Redesigning a minibinder against a DUF2283 protein

The target was a DUF2283 domain-containing protein from a Chloroflexota bacterium: MMVRYDREADAAYVYVSGPIPDGGVAYTEDVSVRGYYERGIDYDAEDRILGYEFLNVSRGVDLSDLPHRDELATLFAERGIRVLGGVEGA

The starting design was an 89-residue minibinder: GRLRYRLRITDLATGLLLSPDGEVISPEEARRQVVEYPEERPASLEEVAQEIRRAMARDGTAEVRPFGNPNLFVAVADGRLYHVRLQRQ

Predicted starting complex, target first:
């Protein structure tokens, strides 16, 4: 799992398995809150997750309900990217 | 005969979703947003993103570059940054 952080755009893209070829993304599931786009999940034609897109990364990323949440949290902690919320209970 | 693209544009300074004309739209409208181009004009996704970016810019000094996967672009228009996602229908 690899992350690409574009600081100019304040955006990150996480590749789950490797580079994504042309035509490899079959569909995307995105989350927007109150008119703001926050993150997207890219899938192949077999419903496998190819990657994750995050915007407004400097304000912290929301990993809620993501299939790879623990792996993403570890990756982002290593890169100094703040993750919103926690799993610690209470 | 027409080429159809599902389109999402995000203003990276505000996080707001936009139409190709630069108007703020709801997330629900953005999910249904489609642009069409004549089939006789071959266009890569980057070429389509560049045309959308030019329509948003007044002075024509903007650029588009890929980011993440082949459907995603960062566009610059009039000193502002946009995230553009295109999916051919």
């Amino acid at each position: 799992m690899m992350v690409r952080y574009d600081r100019e755009a304040d955006a990150a893209y996480v590749y789950v398995s490797g580079p994504i070829p042309d035509g490899g993304v079959a569909y995307t599931e995105d989350v927007s809150v109150r008119g703001y786009y926050e993150r997207g999940i890219d899938y192949d034609a077999e419903d496998r997750i190819l990657g994750y897109e995050f915007l407004n990364v400097s304000r912290g990323v929301d990993l809620s309900d993501l299939p790879h949440r623990d792996e993403l949290a570890t990756l982002f902690a290593e890169r100094g990217i703040r993750v919103l919320g926690g799993v610690e209970g209470a | 005969g027409r080429l159809r693209y599902r389109l999402r544009i995000t203003d990276l300074a505000t996080g707001l979703l936009l139409s190709p004309d630069g108007e703020v739209i709801s997330p629900e409208e953005a999910r249904r947003q489609v642009v069409e181009y004549p089939e006789e004009r071959p266009a890569s996704l980057e070429e389509v993103a560049q045309e959308i970016r030019r329509a948003m810019a007044r002075d024509g000094t903007a650029e588009v570059r890929p980011f993440g996967n082949p459907n995603l672009f960062v566009a610059v228009a009039d000193g502002r940054l946009y995230h553009v996602r295109l999916q051919r229908q």

The site spanned several target strands and their neighboring loops. It combined acidic residues (D6, E8, D42, E53) with aromatic and nonpolar ones (A9, Y13, I20, V25, L55), and the binder met it with its own strands and loops, including the loop from F67 to P70. All structures and outcomes here were computed, with effects judged at the predicted interface rather than measured.

1. With P27→M and N69→A installed, the design was predicted to be a superior binder and became the running best. Helix residue M27 gained contact with target E38. In the loop, A69 still touched target Y13 but gave up asparagine's hydrogen bonds to Y13 and D42. Neither replacement could be credited alone.

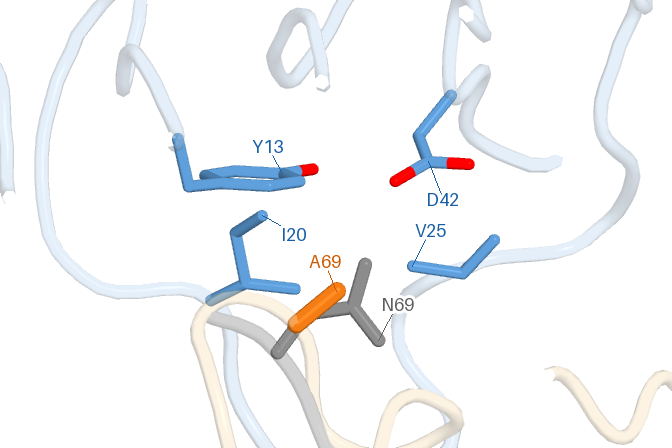
N69→A near Y13, I20, V25 and D42, with the old side chain gray, the new one orange and target residues blue. Dashes in these pictures mark polar contacts in a single prediction; the text follows the consensus of the predictions, so the two can differ.

2. Carrying L72→R, the binder was expected to bind better than the running best, and the replacement was kept. Like leucine, this strand arginine lay against target Y13 and E53, but it added salt bridges to D42 and E53. Binder R85 left those acids for target D30, so the gain probably came from pairing more of the acidic surface.

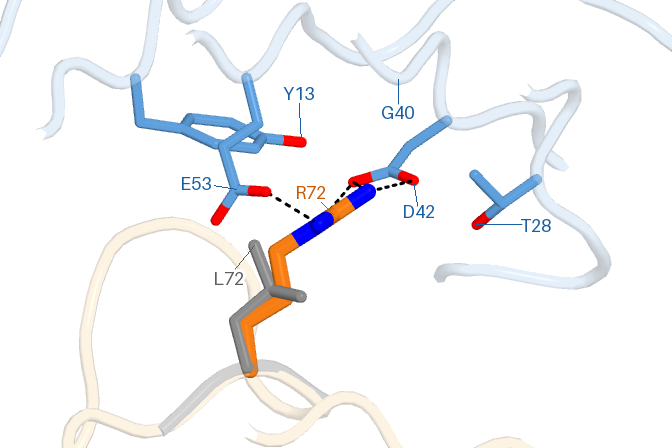
L72→R with target Y13, D42 and E53.

3. The Q87→F change seemed to hurt predicted binding and was dropped. On the binder's last strand, glutamine had hydrogen-bonded to the backbone of target V25 and A26. Phenylalanine, unable to make such bonds, rested against target T28 instead.

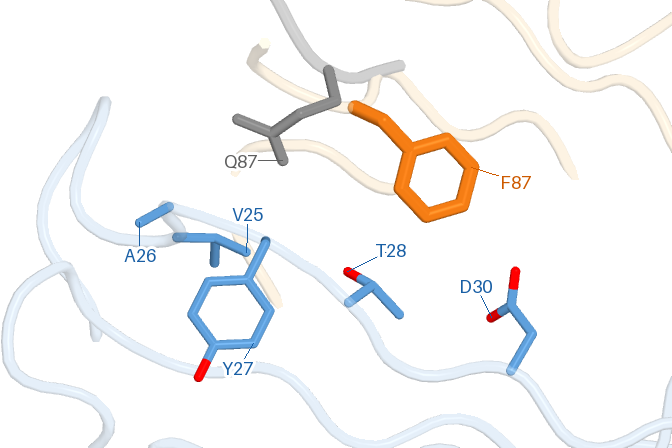
Q87→F beside target V25, A26 and T28.

4. With T10→I, the modelled complex stayed about as strong as before, and T10 remained. Isoleucine kept this first-strand position's contact with target L55 and also reached Y37, without evident benefit.

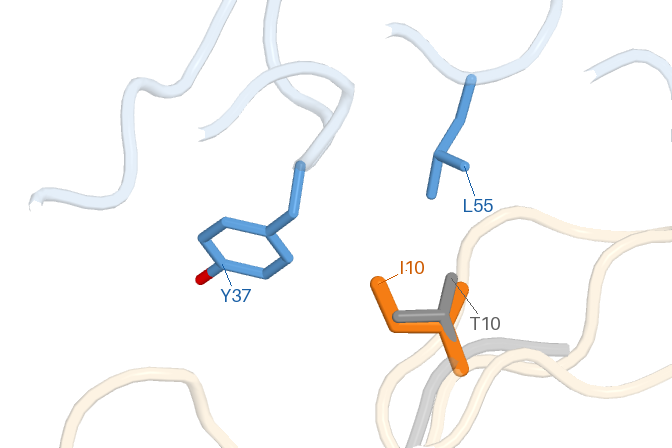
T10→I with target Y37 and L55.

5. Prediction placed F67→R with P70→E far below the running best. In the binder's loop, F67 had covered target D6, A11, A12 and Y13, while P70 met I20 and D22. The variant could not be positioned reliably, perhaps because charges substituted poorly for those nonpolar rings.

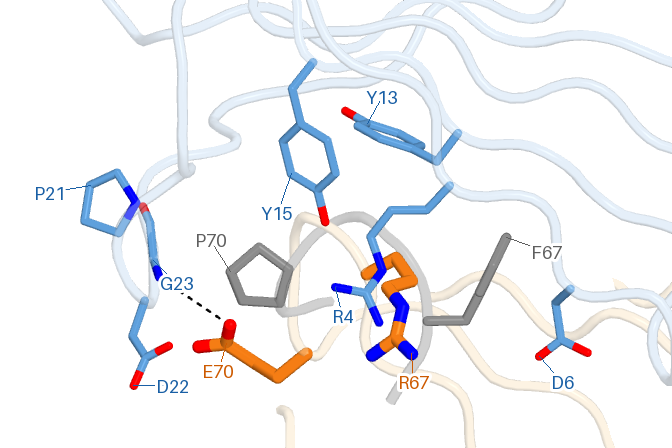
F67→R and P70→E near target D6, Y13 and D22.

6. With L12→Y, T14→V and R85→S installed, the design was predicted to be a much inferior binder. Loop residue 12 lost its hold on target A9 and L55, position 14 remained peripheral, and S85 could not maintain the salt bridge to target D30. The binder also shifted, separating its H83 from target E53.

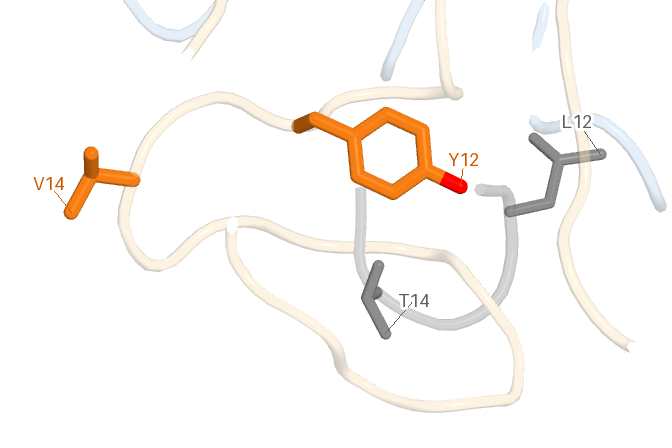
L12→Y and T14→V, with the old binder laid onto the new pose.

7. Carrying V76→R, the binder was expected to bind better and became the running best. Valine on the fourth strand had made no lasting target contact, whereas the longer, positive arginine reached target E8 in a salt bridge. The backbone of binder G15 also gained a hydrogen bond to target Y37.

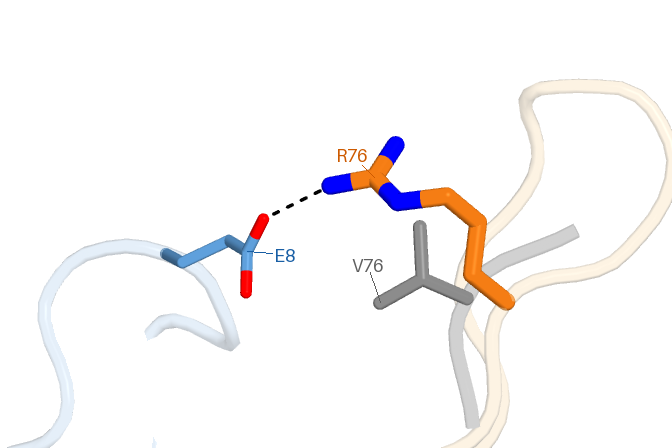
V76→R with target E8.

8. The combination of T14→V, N71→M and R72→N seemed to hurt predicted binding badly. Loop positions 14 and 71 lost touch with target Y37 and V25, respectively. N72 hydrogen-bonded to target E53 but lacked arginine's salt bridges, a plausible contributor to the decline.

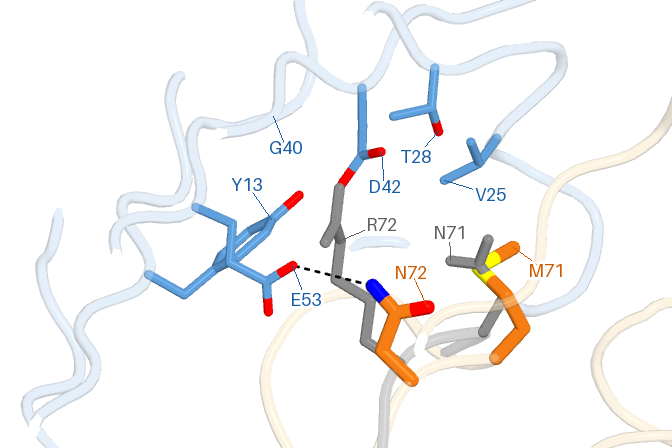
R72→N and N71→M near target V25, D42 and E53.

9. Owing to Q87→F, now tried alongside R76, the modelled complex weakened greatly. The ring again traded hydrogen bonds with the target backbone for contact with T28. Elsewhere, binder L12 and G15 lost backbone hydrogen bonds to target Y37, and binder R8 lost a salt bridge to target E38.

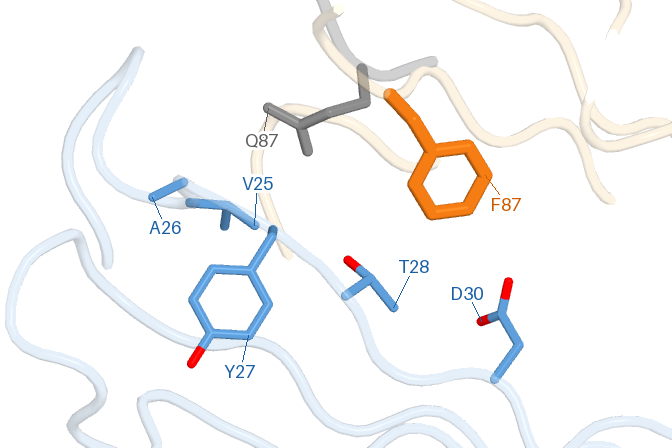
Q87→F near target V25, A26, Y27 and T28.

10. Prediction put A69→Y with L81→Q far below the running best. The bulky Y69 left target Y13 for I20, V25 and the backbone of G23 and G24. Strand residue Q81 hydrogen-bonded to the backbone of target E8, a residue leucine had leaned against. These bonds apparently did not offset losses elsewhere, including those at target Y37.

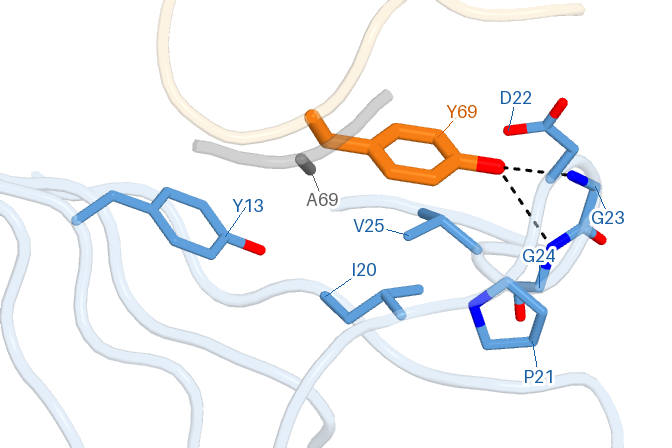
A69→Y with target Y13, I20, G23, G24 and V25.

11. With L12→F installed, the design was predicted to be an inferior binder. The ring retained target A9 and L55 and added A11, but binder positions 12 and 15 lost their backbone hydrogen bonds to target Y37. Extra bulk may have unsettled this loop.

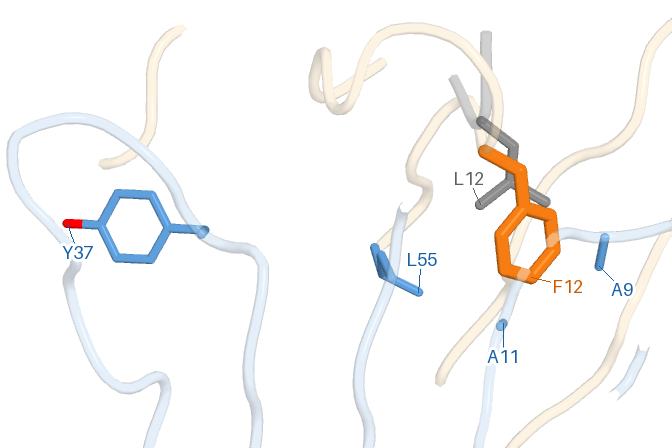
L12→F among target A9, A11, Y37 and L55.

12. Carrying P70→W, the binder was expected to bind far worse than the running best. Tryptophan touched target D22 and G23 but lost proline's contact with I20. The compact, rigid proline probably suited the shape of the binder's loop better.

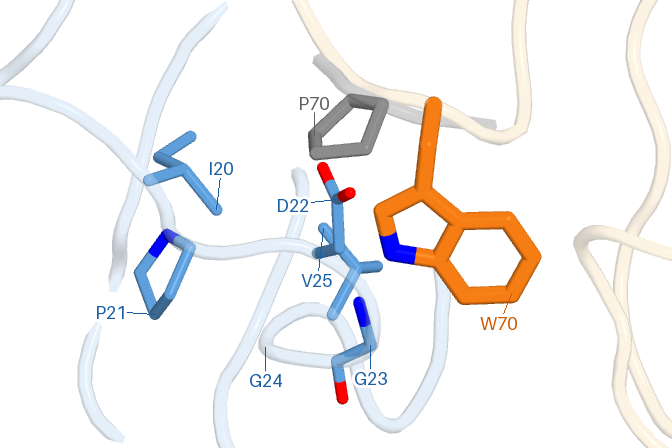
P70→W beside target I20, D22 and G23.

13. Together, the binder replacements Y37→R, R53→L and Q87→F seemed to help predicted binding, and all were carried forward. Strand position 37 and helix position 53 had no persistent target contact before or after. This time F87 lay along target V25, A26, Y27 and T28, a broad contact replacing glutamine's hydrogen bonds.

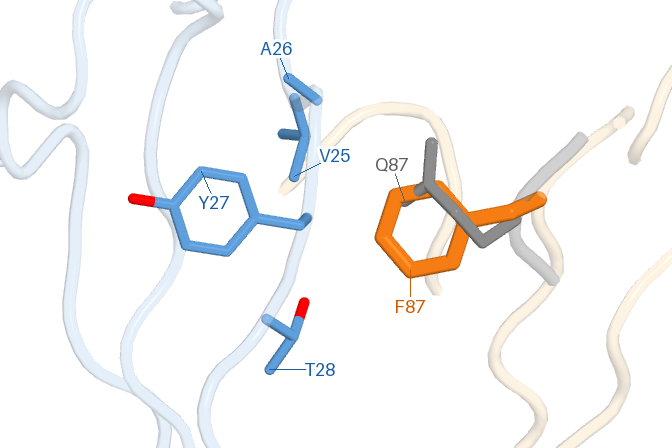
Q87→F along target V25, A26, Y27 and T28.

14. After the reversal F87→Q, the modelled complex stayed about as strong, so F87 remained. Glutamine recovered a hydrogen bond to the backbone of target V25. The tie suggested that the previous gain depended on Y37→R, R53→L or both, for reasons the contacts did not reveal.

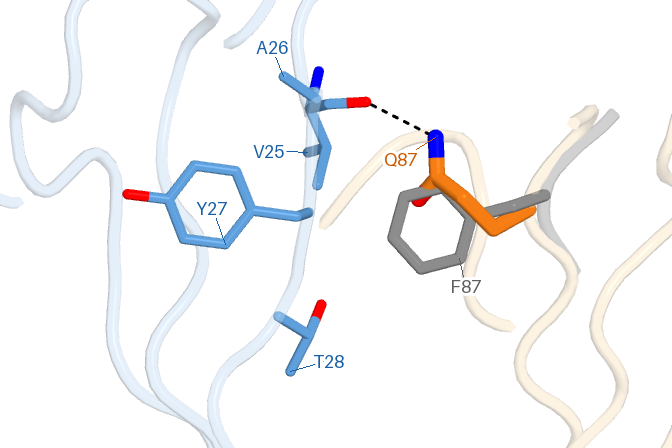
F87→Q with target V25, A26, Y27 and T28.

15. Prediction placed A69→V far below the running best. Valine kept target Y13 and added I20, but binder R72 lost contact with target Y13, and binder F87 with target A26. Even a modest branched side chain may have crowded this spot.

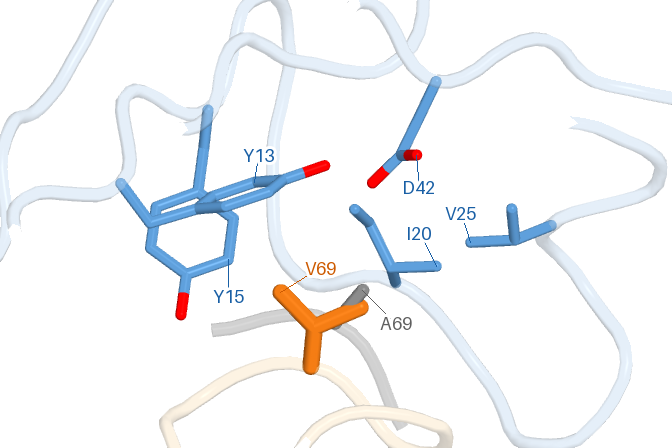
A69→V near target Y13, I20 and V25.

16. With R72→L and F87→W installed, the design was predicted to be a far poorer binder. Leucine preserved contact with target Y13 and E53 but forfeited the salt bridges, and binder R85 switched from target D30 back to D42. Of the target stretch that F87 had covered, tryptophan touched only T28.

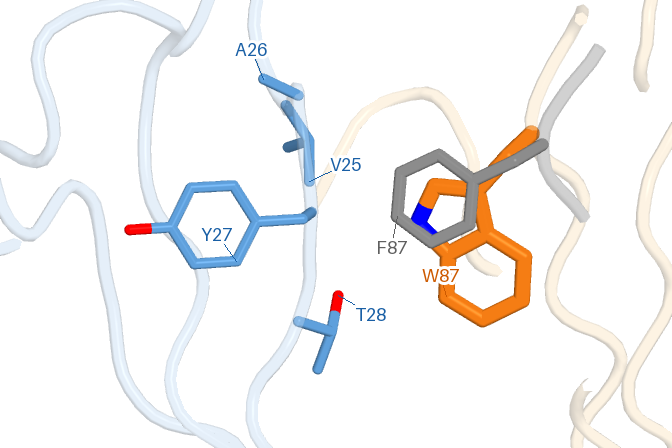
F87→W beside target V25, A26, Y27 and T28.

17. Carrying R8→M, the binder was expected to bind like the running best, and R8 stayed. This first-strand position exchanged a salt bridge with target D30 for close contact with D30 and Y37, apparently an even trade.

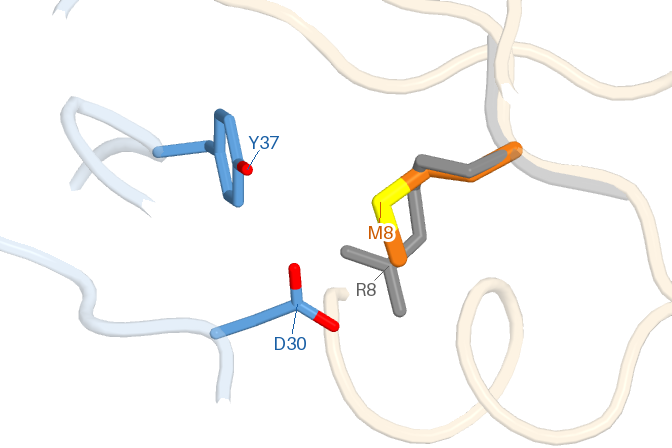
R8→M with target D30 and Y37.

18. The combination of R8→E, R31→K and F67→M seemed to hurt predicted binding severely. The binder's new glutamate put negative charge beside target D30, likely turning attraction into repulsion. M67 reached target E53 but lost the ring's contacts with A12 and Y13, while helix position 31 still only grazed target D30.

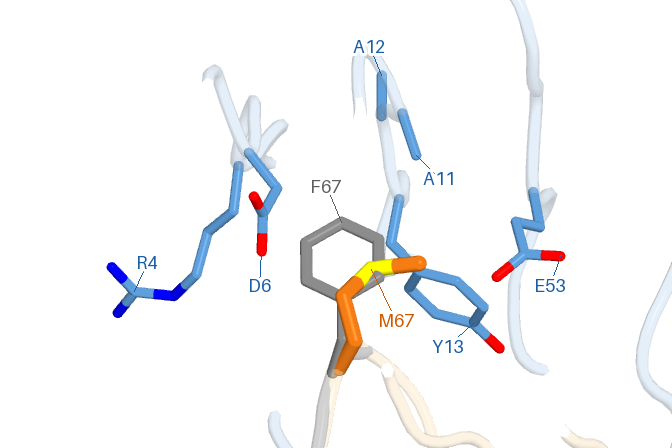
F67→M among target D6, A11, A12, Y13 and E53.

19. Owing to R72→Y, the modelled complex weakened. Tyrosine still lay against target Y13 and E53 and hydrogen-bonded to D42. A neutral hydroxyl was probably an incomplete substitute for a positive charge between those acids.

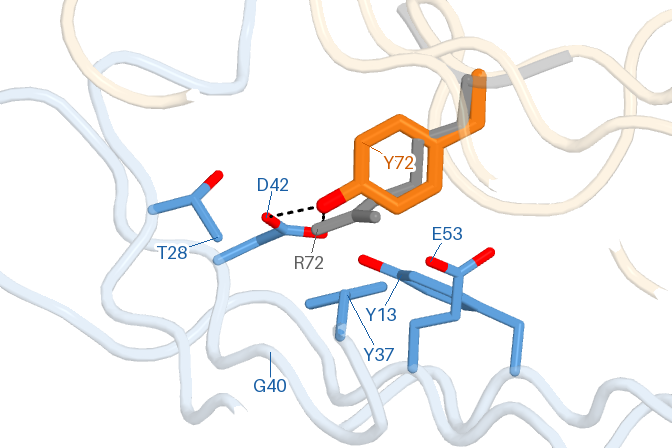
R72→Y with target Y13, D42 and E53.

The overall best was variant 13, predicted to bind far better than the starting design. It carried P27→M, Y37→R, R53→L, N69→A, L72→R, V76→R and Q87→F: GRLRYRLRITDLATGLLLSPDGEVISMEEARRQVVERPEERPASLEEVAQEILRAMARDGTAEVRPFGAPNRFVARADGRLYHVRLFRQ

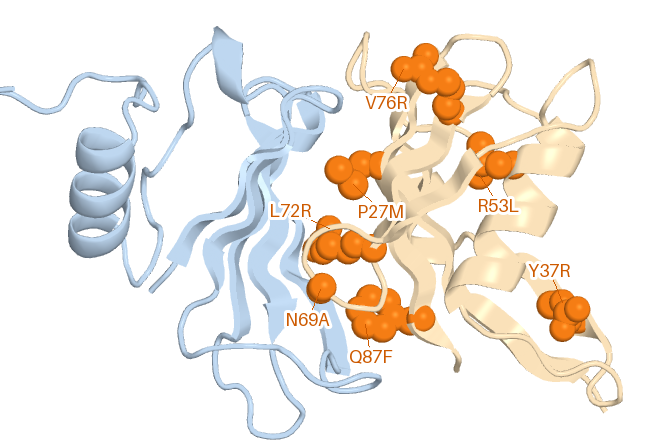
The final complex, with the target pale blue, the binder pale orange and side chains that differ from the start as orange spheres.

Against this target, the predictions favored positive side chains facing the acidic surface. The clearest cases were binder R72, pairing with target D42 and E53, and binder R76, reaching target E8. Binder R65 also bridged to target D6 and E8, and binder R8 and R85 to target D30, although methionine served equally at position 8.

They also favored a closely fitting binder loop, with aromatic F67 and small A69 against target Y13, and P70 against target I20. Binder position 12 did best with leucine, while position 87 accepted glutamine throughout but phenylalanine only alongside R37 and L53. The predictions argued against enlarging binder positions 12, 69 or 70 and against removing the charge at 72. Less certainly, since these came with other replacements, they disfavored an acid at position 8 and the loss of the ring at 67.